The target was a PRD domain-containing protein from Bacillales.

Target sequence: MDLNQLKERMDILLASSVVSTKAADITMLAFMHLHSHLKKEAIDGAEMLFTHLPTALTRIEKGEQVEAPHPALLDEVRQSPEASIAMKEIGYVQQQWKDQLPQEEIDFLLIHYTNVLQVNKGGN

Starting nanobody, numbered sequentially along the chain: EVQLVESGGGLVQAGGSLRLSCAASGREFIFYIMGWFRQAPGKERTFVARISLLGSSTYYADSVKGRFTISRDNAKNTVYLQMNSLKPEDTAIYYCAAGDLRRSDDDFDYWGQGTQVTVSS

Modelled complex:
């Protein structure tokens, strides 16, 4: 996924009212932040992360809650070498959101970000 | 809502090798633990192998341990079963399975249609 593909995806999600303008804007900033860390024009395996993120932010705006991920899933993700970098990327999203993200949403974002970072590991 | 399609089955001589693939369609592959099961003629479906979301943990049935290797490629939404040192007893329909951990279930909820593996002596 490159920036043009992300923009097209955000336009589709906005047009169908699946995501808010605020959520889409923050998603674009999150992609650019991750892109600059990875130093890659295209981020492999990122389509689900950058669909989940704006949907999650829209859910948070509406005050909707999700159940936490299964503990075994989080155990593997937290032990991954990429988890600390994933938390920094989520920290950037939280800074742009300008409010605390619910822990359950942070947990799902950790899974998504950790997977993407692992897939793009060593892909200079 | 995941769909699973197995491939790579066929006829092979004892001692040979095959690689099975399972392509997952749908958007949520990273939330699935993935597994392989097999069903010999007239028998119940039995567990073969399981792999965690990031591939850091694998588990094998005793009958295949050391001969079979499960792996996953999350960029391609694909799971593999490398089968080495095949025996006539490995003859079965092999099924790919997925368990959705977002639902807090430990069970495999989604199944492929299966691919035939036949090992001749």
């Amino acid at each position: 996924m490159d920036l043009n593909q992300l923009k097209e995806r955000m336009d589709i999600l906005l047009a169908s009212s699946v995501v808010s303008t605020k959520a889409a804007d923050i998603t674009m900033l999150a992609f650019m932040h991750l892109h600059s860390h990875l130093k890659k024009e295209a981020i492999d395996g990122a389509e689900m992360l950058f669909t989940h993120l704006p949907t999650a932010l829209t859910r948070i705006e509406k005050g909707e809650q999700v159940e936490a991920p299964h503990p075994a899933l989080l155990d593997e993700v937290r032990q991954s070498p990429e988890a600390s970098i994933a938390m920094k990327e989520i920290g950037y999203v939280q800074q742009q959101w300008k409010d605390q993200l619910p822990q359950e949403e942070i947990d799902f974002l950790l899974i998504h970000y950790t997977n993407v970072l692992q897939v793009n590991k060593g892909g200079n | 809502e995941v769909q699973l399609v197995e491939s790579g089955g066929g006829l092979v001589q004892a001692g040979g090798s095959l690689r099975l693939s399972c392509a997952a369609s749908g958007r949520e592959f990273i939330f699935y633990i993935m597994g392989w099961f097999r069903q010999a003629p007239g028998k119940e479906r039995t567990f073969v192998a399981r792999i965690s979301l990031l591939g850091s943990s694998t588990y094998y049935a005793d009958s295949v341990k050391g001969r079979f290797t499960i792996s996953r490629d999350n960029a391609k939404n694909t799971v593999y079963l490398q089968m080495n040192s095949l025996k006539p007893e490995d003859t079965a329909i092999y099924y790919c399975a997925a368990g959705d951990l977002r639902r807090s279930d430990d069970d495999f909820d989604y199944w492929g249609q299966g691919t035939q593996v036949t090992v001749s002596s």

Every structure and binding outcome here was computed, and none was measured.

## Design 1: F31S+L54F

We began with F31S in the nanobody's CDR1 and L54F in CDR2. The starting template had no dependable pose, so neither old residue had known partners. The design was expected to be a weaker binder. It also docked ambiguously, leaving no contacts to explain why.

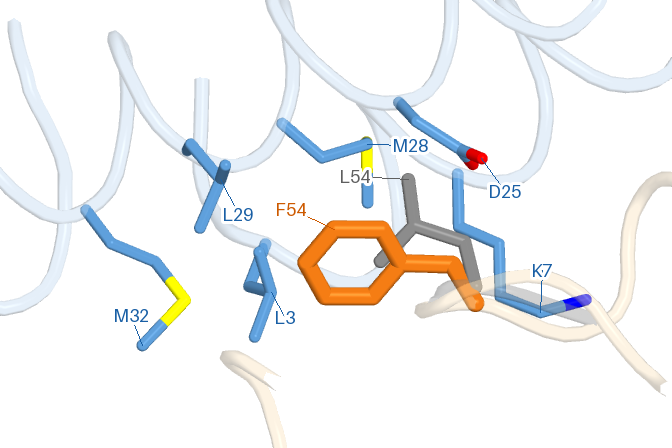
L54F near target M28, L29 and M32, with the old binder overlaid on the new pose; close-ups show old side chains in gray, new ones in orange and target residues in blue. Here and below, any dashes link polar atoms that lie close in one sampled model; the description keeps to bonds found in a majority of the models.

## Design 2: F29W+S56A

F29W enlarged a CDR1 aromatic, and S56A removed a CDR2 hydroxyl, both at positions with unknown contacts. Together they were predicted to diminish binding. Again, no clear pose offered a reason.

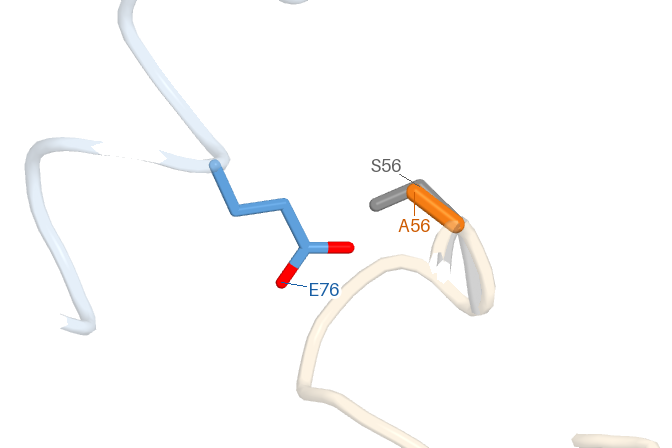
S56A beside target E76.

## Design 3: G55L+L101I

Next came G55L in CDR2 and L101I in CDR3, still without known partners. A weaker binder was expected. The pose remained unresolved, and we kept the starting template.

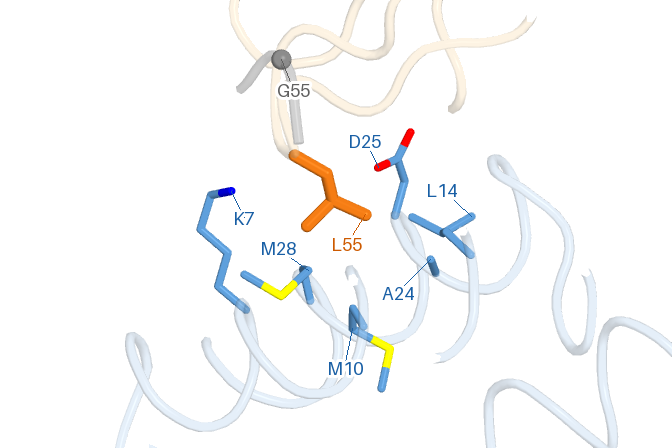
G55L near target M10, L14 and M28, with the old binder overlaid on the new pose.

## Design 4: S57R

S57R replaced a small CDR2 serine, whose contacts were unknown, with a long, positive side chain. This was predicted to boost binding, and the design became the template.

A defined interface now appeared. R57 formed a salt bridge with target D75, lay against E76 and hydrogen-bonded to Q79. Arginine's reach and charge probably suited this acidic stretch of helix, anchoring CDR2.

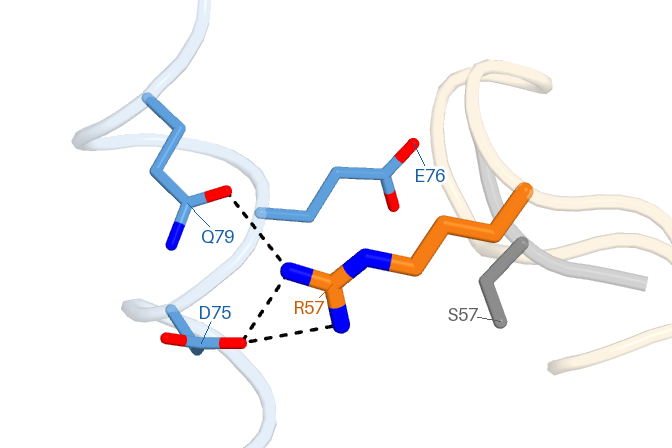
S57R with target D75, E76 and Q79.

## Design 5: L53R+S56A

Both mutations fell in CDR2. L53 had rested on target L73 and made a backbone hydrogen bond to E76, while S56 bonded to E76 through both backbone and hydroxyl. The design was expected to be a much weaker binder. Its pose became uncertain. Losing the hydroxyl or placing a bulky charge beside L73 could each have been responsible.

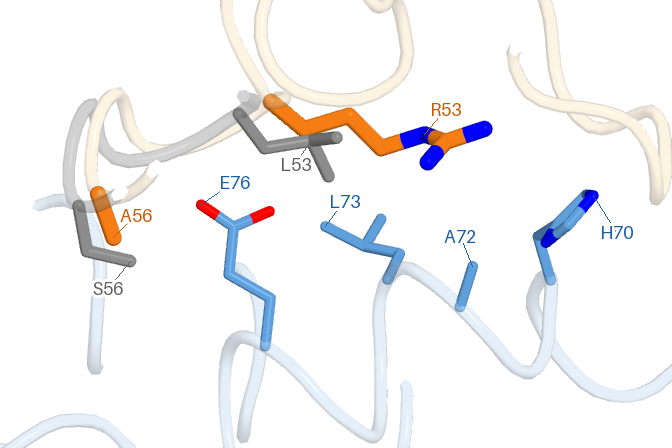
L53R+S56A with target H70, A72, L73 and E76.

## Design 6: L54Y+R57Y

Here two CDR2 residues became tyrosines. L54 had nestled against target E76, V77 and N115, with backbone hydrogen bonds to E76 and Q118, and R57 had engaged D75, E76 and Q79. The pair was predicted to diminish binding, and no reliable pose remained. Tyrosine could not supply the salt bridge, and it may have fitted poorly at 54.

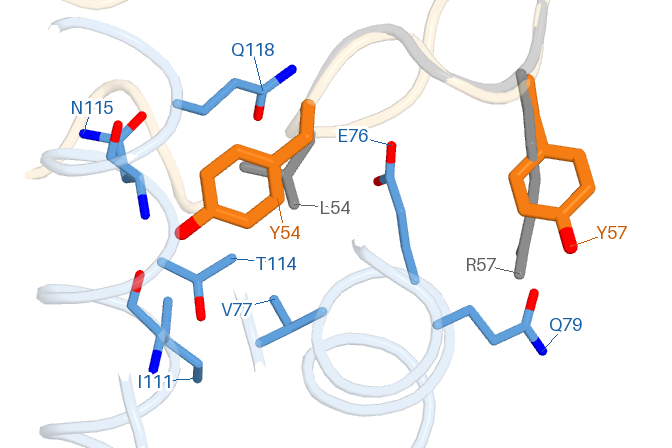
L54Y+R57Y overlaid on the template's pose, near target E76, V77, Q79 and N115.

## Design 7: G55L+L101Y

The template's G55 had hydrogen-bonded to target E76 through its backbone, and L101 had leaned on L73. With leucine and tyrosine there, we expected a far weaker binder. Docking was unresolved. Glycine allows backbone shapes that leucine resists, so the CDR2 turn may have been distorted, though the mutations were not separated.

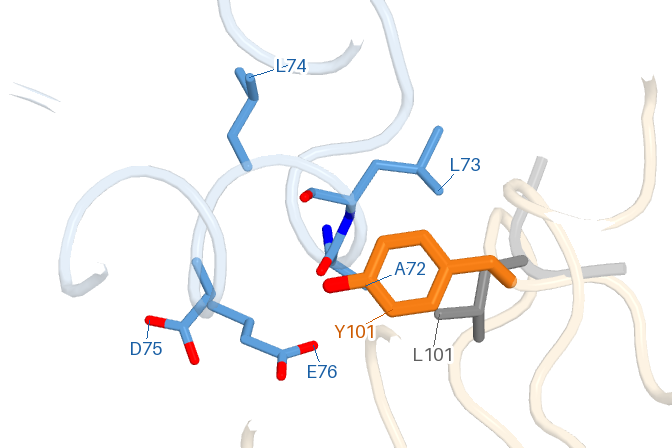
L101Y overlaid on the template's pose, near target A72, L73 and E76.

## Design 8: I30V+L54K

I30V shortened a CDR1 side chain that touched target H112 and N115, while L54K put a charge on the residue beside E76, V77 and N115. Binding was predicted to diminish sharply, and the pose was no longer clear. Lysine may have been a poor match for hydrophobic V77, even with an acid nearby.

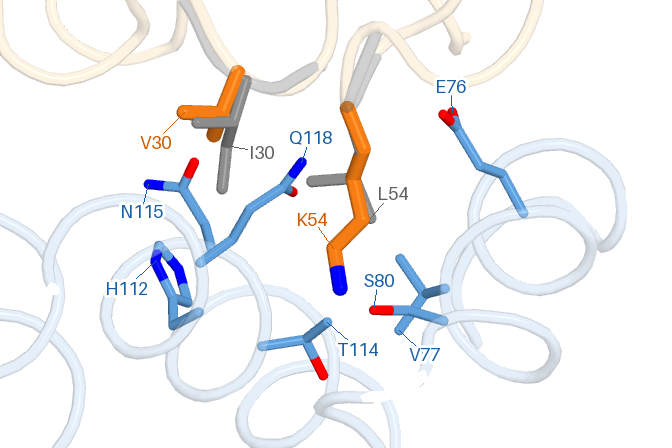
I30V+L54K overlaid on the template's pose, near target E76, V77, H112 and N115.

## Design 9: S52A+R103L

S52 in CDR2 had hydrogen-bonded to target E76, whereas R103 in CDR3 only grazed H70. Swapping them for alanine and leucine was expected to give a much weaker binder. No dependable pose emerged. The lost hydroxyl was a plausible cause, but R103L may have contributed.

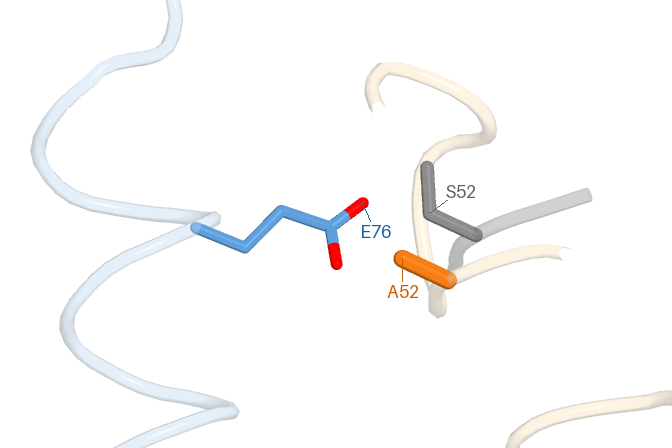
S52A beside target E76.

## Design 10: R27K+I30L

These were conservative CDR1 mutations, at R27, which lay on target M48, and I30, which met H112 and N115. Predicted binding was essentially unchanged, so the template stayed. K27 had no lasting contact, and L30 sat against I111 and N115. Apparently the R27 contact was dispensable, and another aliphatic residue could serve at 30.

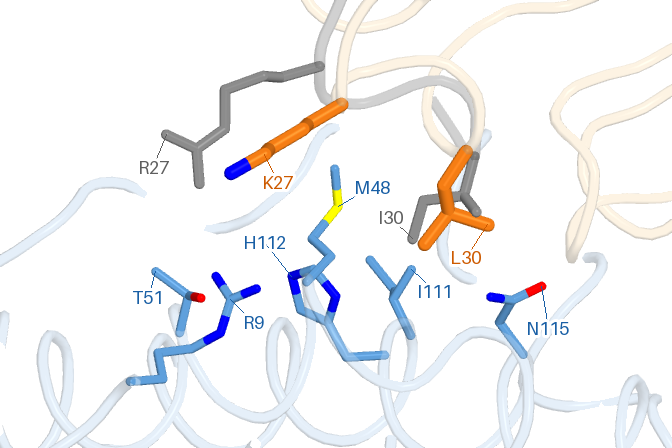
R27K+I30L with target M48, I111, H112 and N115.

## Design 11: E28L+R102V

E28 in CDR1 had rested against target M48, and R102 in CDR3 had brushed L73. Making both hydrophobic was predicted to diminish binding greatly. The design had no settled pose, and the modest original contacts did not explain so large a loss.

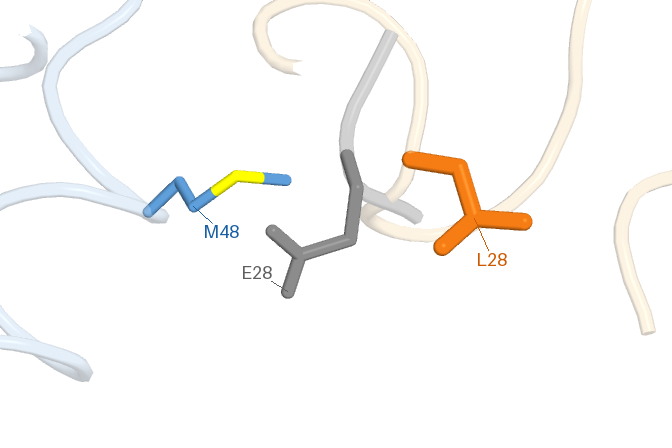
E28L beside target M48.

## Design 12: E28F+L54H

Rings now replaced E28, next to target M48, and L54, next to E76, V77 and N115. This was expected to be a far weaker binder, and its placement was uncertain. Histidine may have matched leucine's site poorly, although losing E28 could also have mattered.

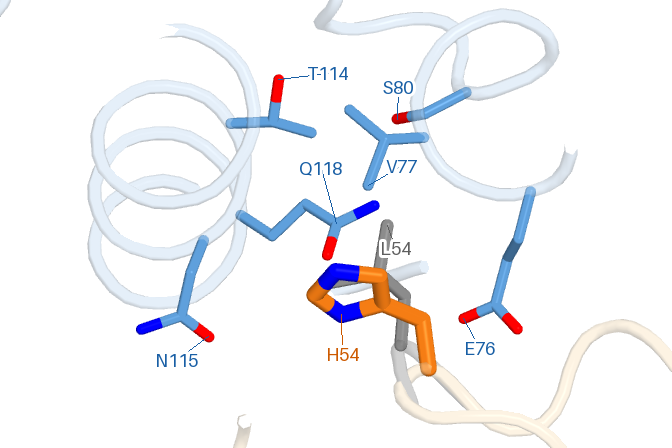
L54H with target E76, V77, N115 and Q118.

## Design 13: R103P+S104T

Both of these CDR3 residues had only skimmed target H70. Proline and threonine in their places were predicted to diminish binding. With no trustworthy pose, the contacts said little, but a change in loop shape was one possibility.

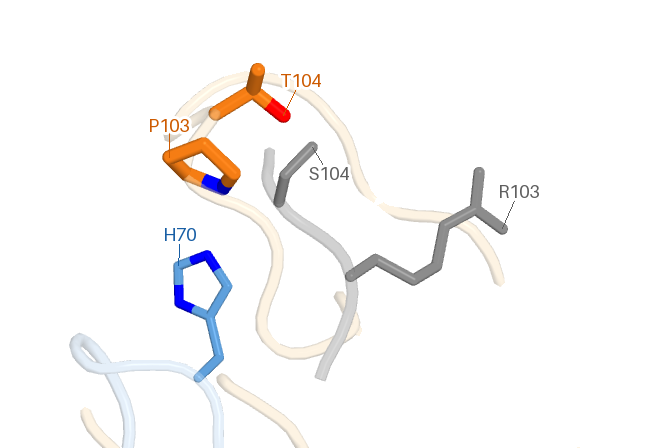
R103P+S104T overlaid on the template's pose, near target H70.

## Design 14: I30E+R102K

I30E brought an acid to the residue touching target H112 and N115, and R102K kept the charge on one that lightly met L73. A much weaker binder was expected. The pose lost definition, perhaps because glutamate was costly to bury where a hydrophobic residue had sat. R102K was not tested alone.

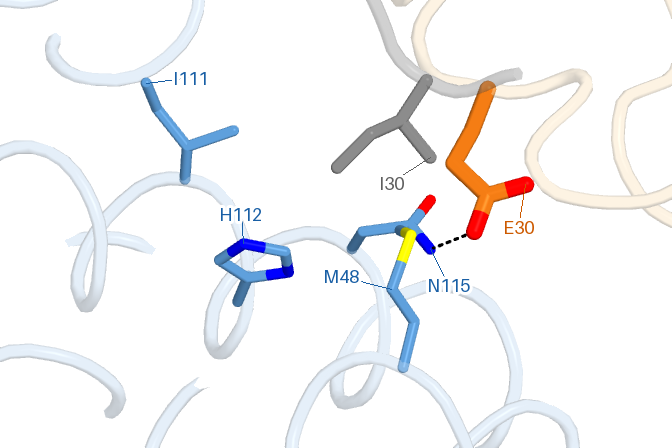
I30E with target M48, I111, H112 and N115.

## Design 15: S104R

S104R placed another arginine in CDR3, where serine had made glancing contact with target H70. Predicted binding stayed about level, and we kept the template. R104 found no steady partner, suggesting that added positive charge needed a suitable neighbour to help.

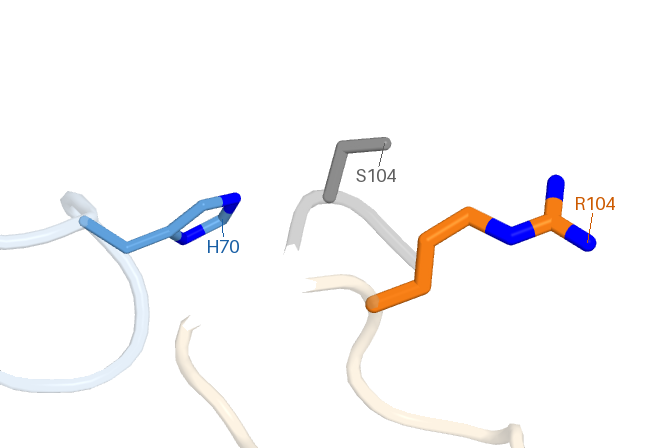
S104R near target H70.

## Design 16: R57S+L101F

R57S restored the original serine at the residue engaging target D75, E76 and Q79, while L101F put a ring where leucine had met L73. The combination was predicted to diminish binding severely. As with the starting nanobody, no clear pose formed, which pointed toward the loss of arginine without clearing F101.

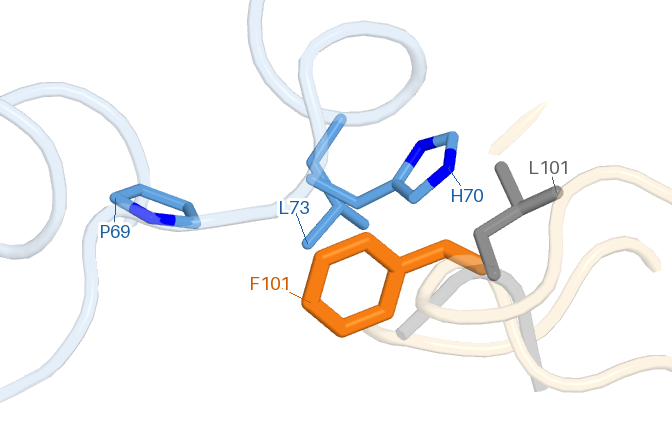
L101F overlaid on the template's pose, near target P69, H70 and L73.

## Design 17: L53G+L101Y

L53 and L101 had both pressed on target L73, and L53 also made a backbone hydrogen bond to E76. Here one became glycine and the other tyrosine. The design was expected to be a much stronger binder, and both mutations entered the template.

G53 kept the bond to E76, and Y101 lay across H70 and L73, although L54 lost its backbone bond to Q118. Removing one leucine may have made room for the larger ring. L101Y had fared badly alongside G55L, so its partner mutation evidently mattered, and the credit belonged to the pair.

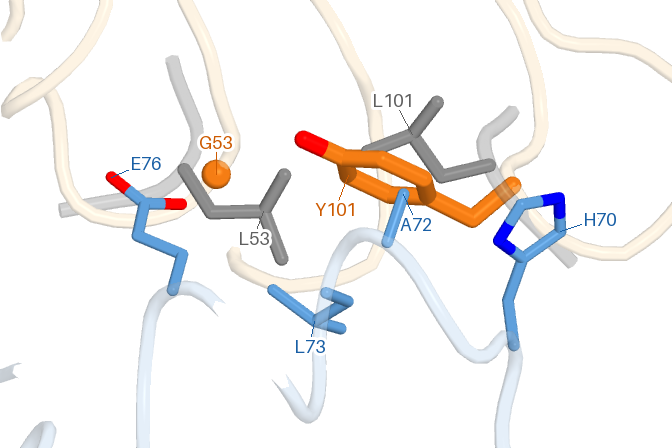
L53G+L101Y with target H70, A72, L73 and E76.

## Design 18: I30V+D105S

In this template, I30 touched target I111 and N115, and D105 in CDR3 hydrogen-bonded to H70. Shortening both was predicted to boost binding, and this became the template.

V30 kept both contacts, while S105 only brushed H70. Target H70 instead gained a hydrogen bond from D106 and a backbone-to-backbone bond with Y101, and binder E28 reached H112. The loops may have settled into a closer fit, though neither mutation was isolated. Valine's acceptance here also cast suspicion on L54K in design 8.

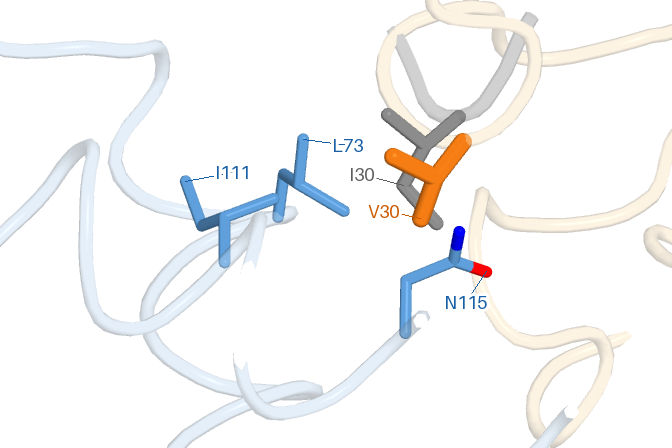
I30V with target L73, I111 and N115.

## The final template

The best design carried I30V+L53G+S57R+L101Y+D105S. It had a well-defined modelled interface and was expected to be a far stronger binder than the start.

Final sequence: EVQLVESGGGLVQAGGSLRLSCAASGREFVFYIMGWFRQAPGKERTFVARISGLGSRTYYADSVKGRFTISRDNAKNTVYLQMNSLKPEDTAIYYCAAGDYRRSSDDFDYWGQGTQVTVSS

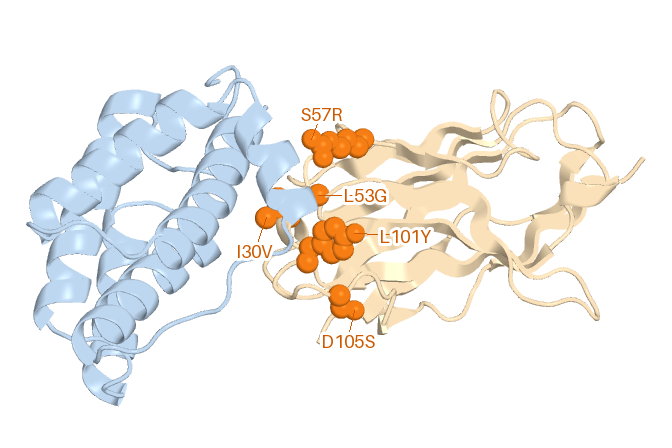
The whole final complex, with the target in pale blue, the nanobody in pale orange and side chains that differ from the start as orange spheres.

The predictions favored a CDR2 wrapped around target E76, with hydroxyls at 52 and 56 and backbone hydrogen bonds from 53 through 56. They favored leucine at 54 against V77, glycine at 55 and arginine at 57, which finally lay along D75 and E76 and bonded to Q79, without its earlier salt bridge.

In CDR3, they favored tyrosine at 101 over target H70 and L73, paired with glycine at 53, while D106 bonded to H70 and R102 met F108. In CDR1, they favored an aliphatic residue at 30 against I111 and N115, with F31 covering L73, F108, I111 and H112. Framework N74 added a hydrogen bond to target N115.

The predictions argued against charge at 30, rings or lysine at 54, bulk at 55, and losing the CDR2 hydroxyls, R57, E28 or R102. Most of those warnings came from paired mutations, so blame for any single one remained an inference.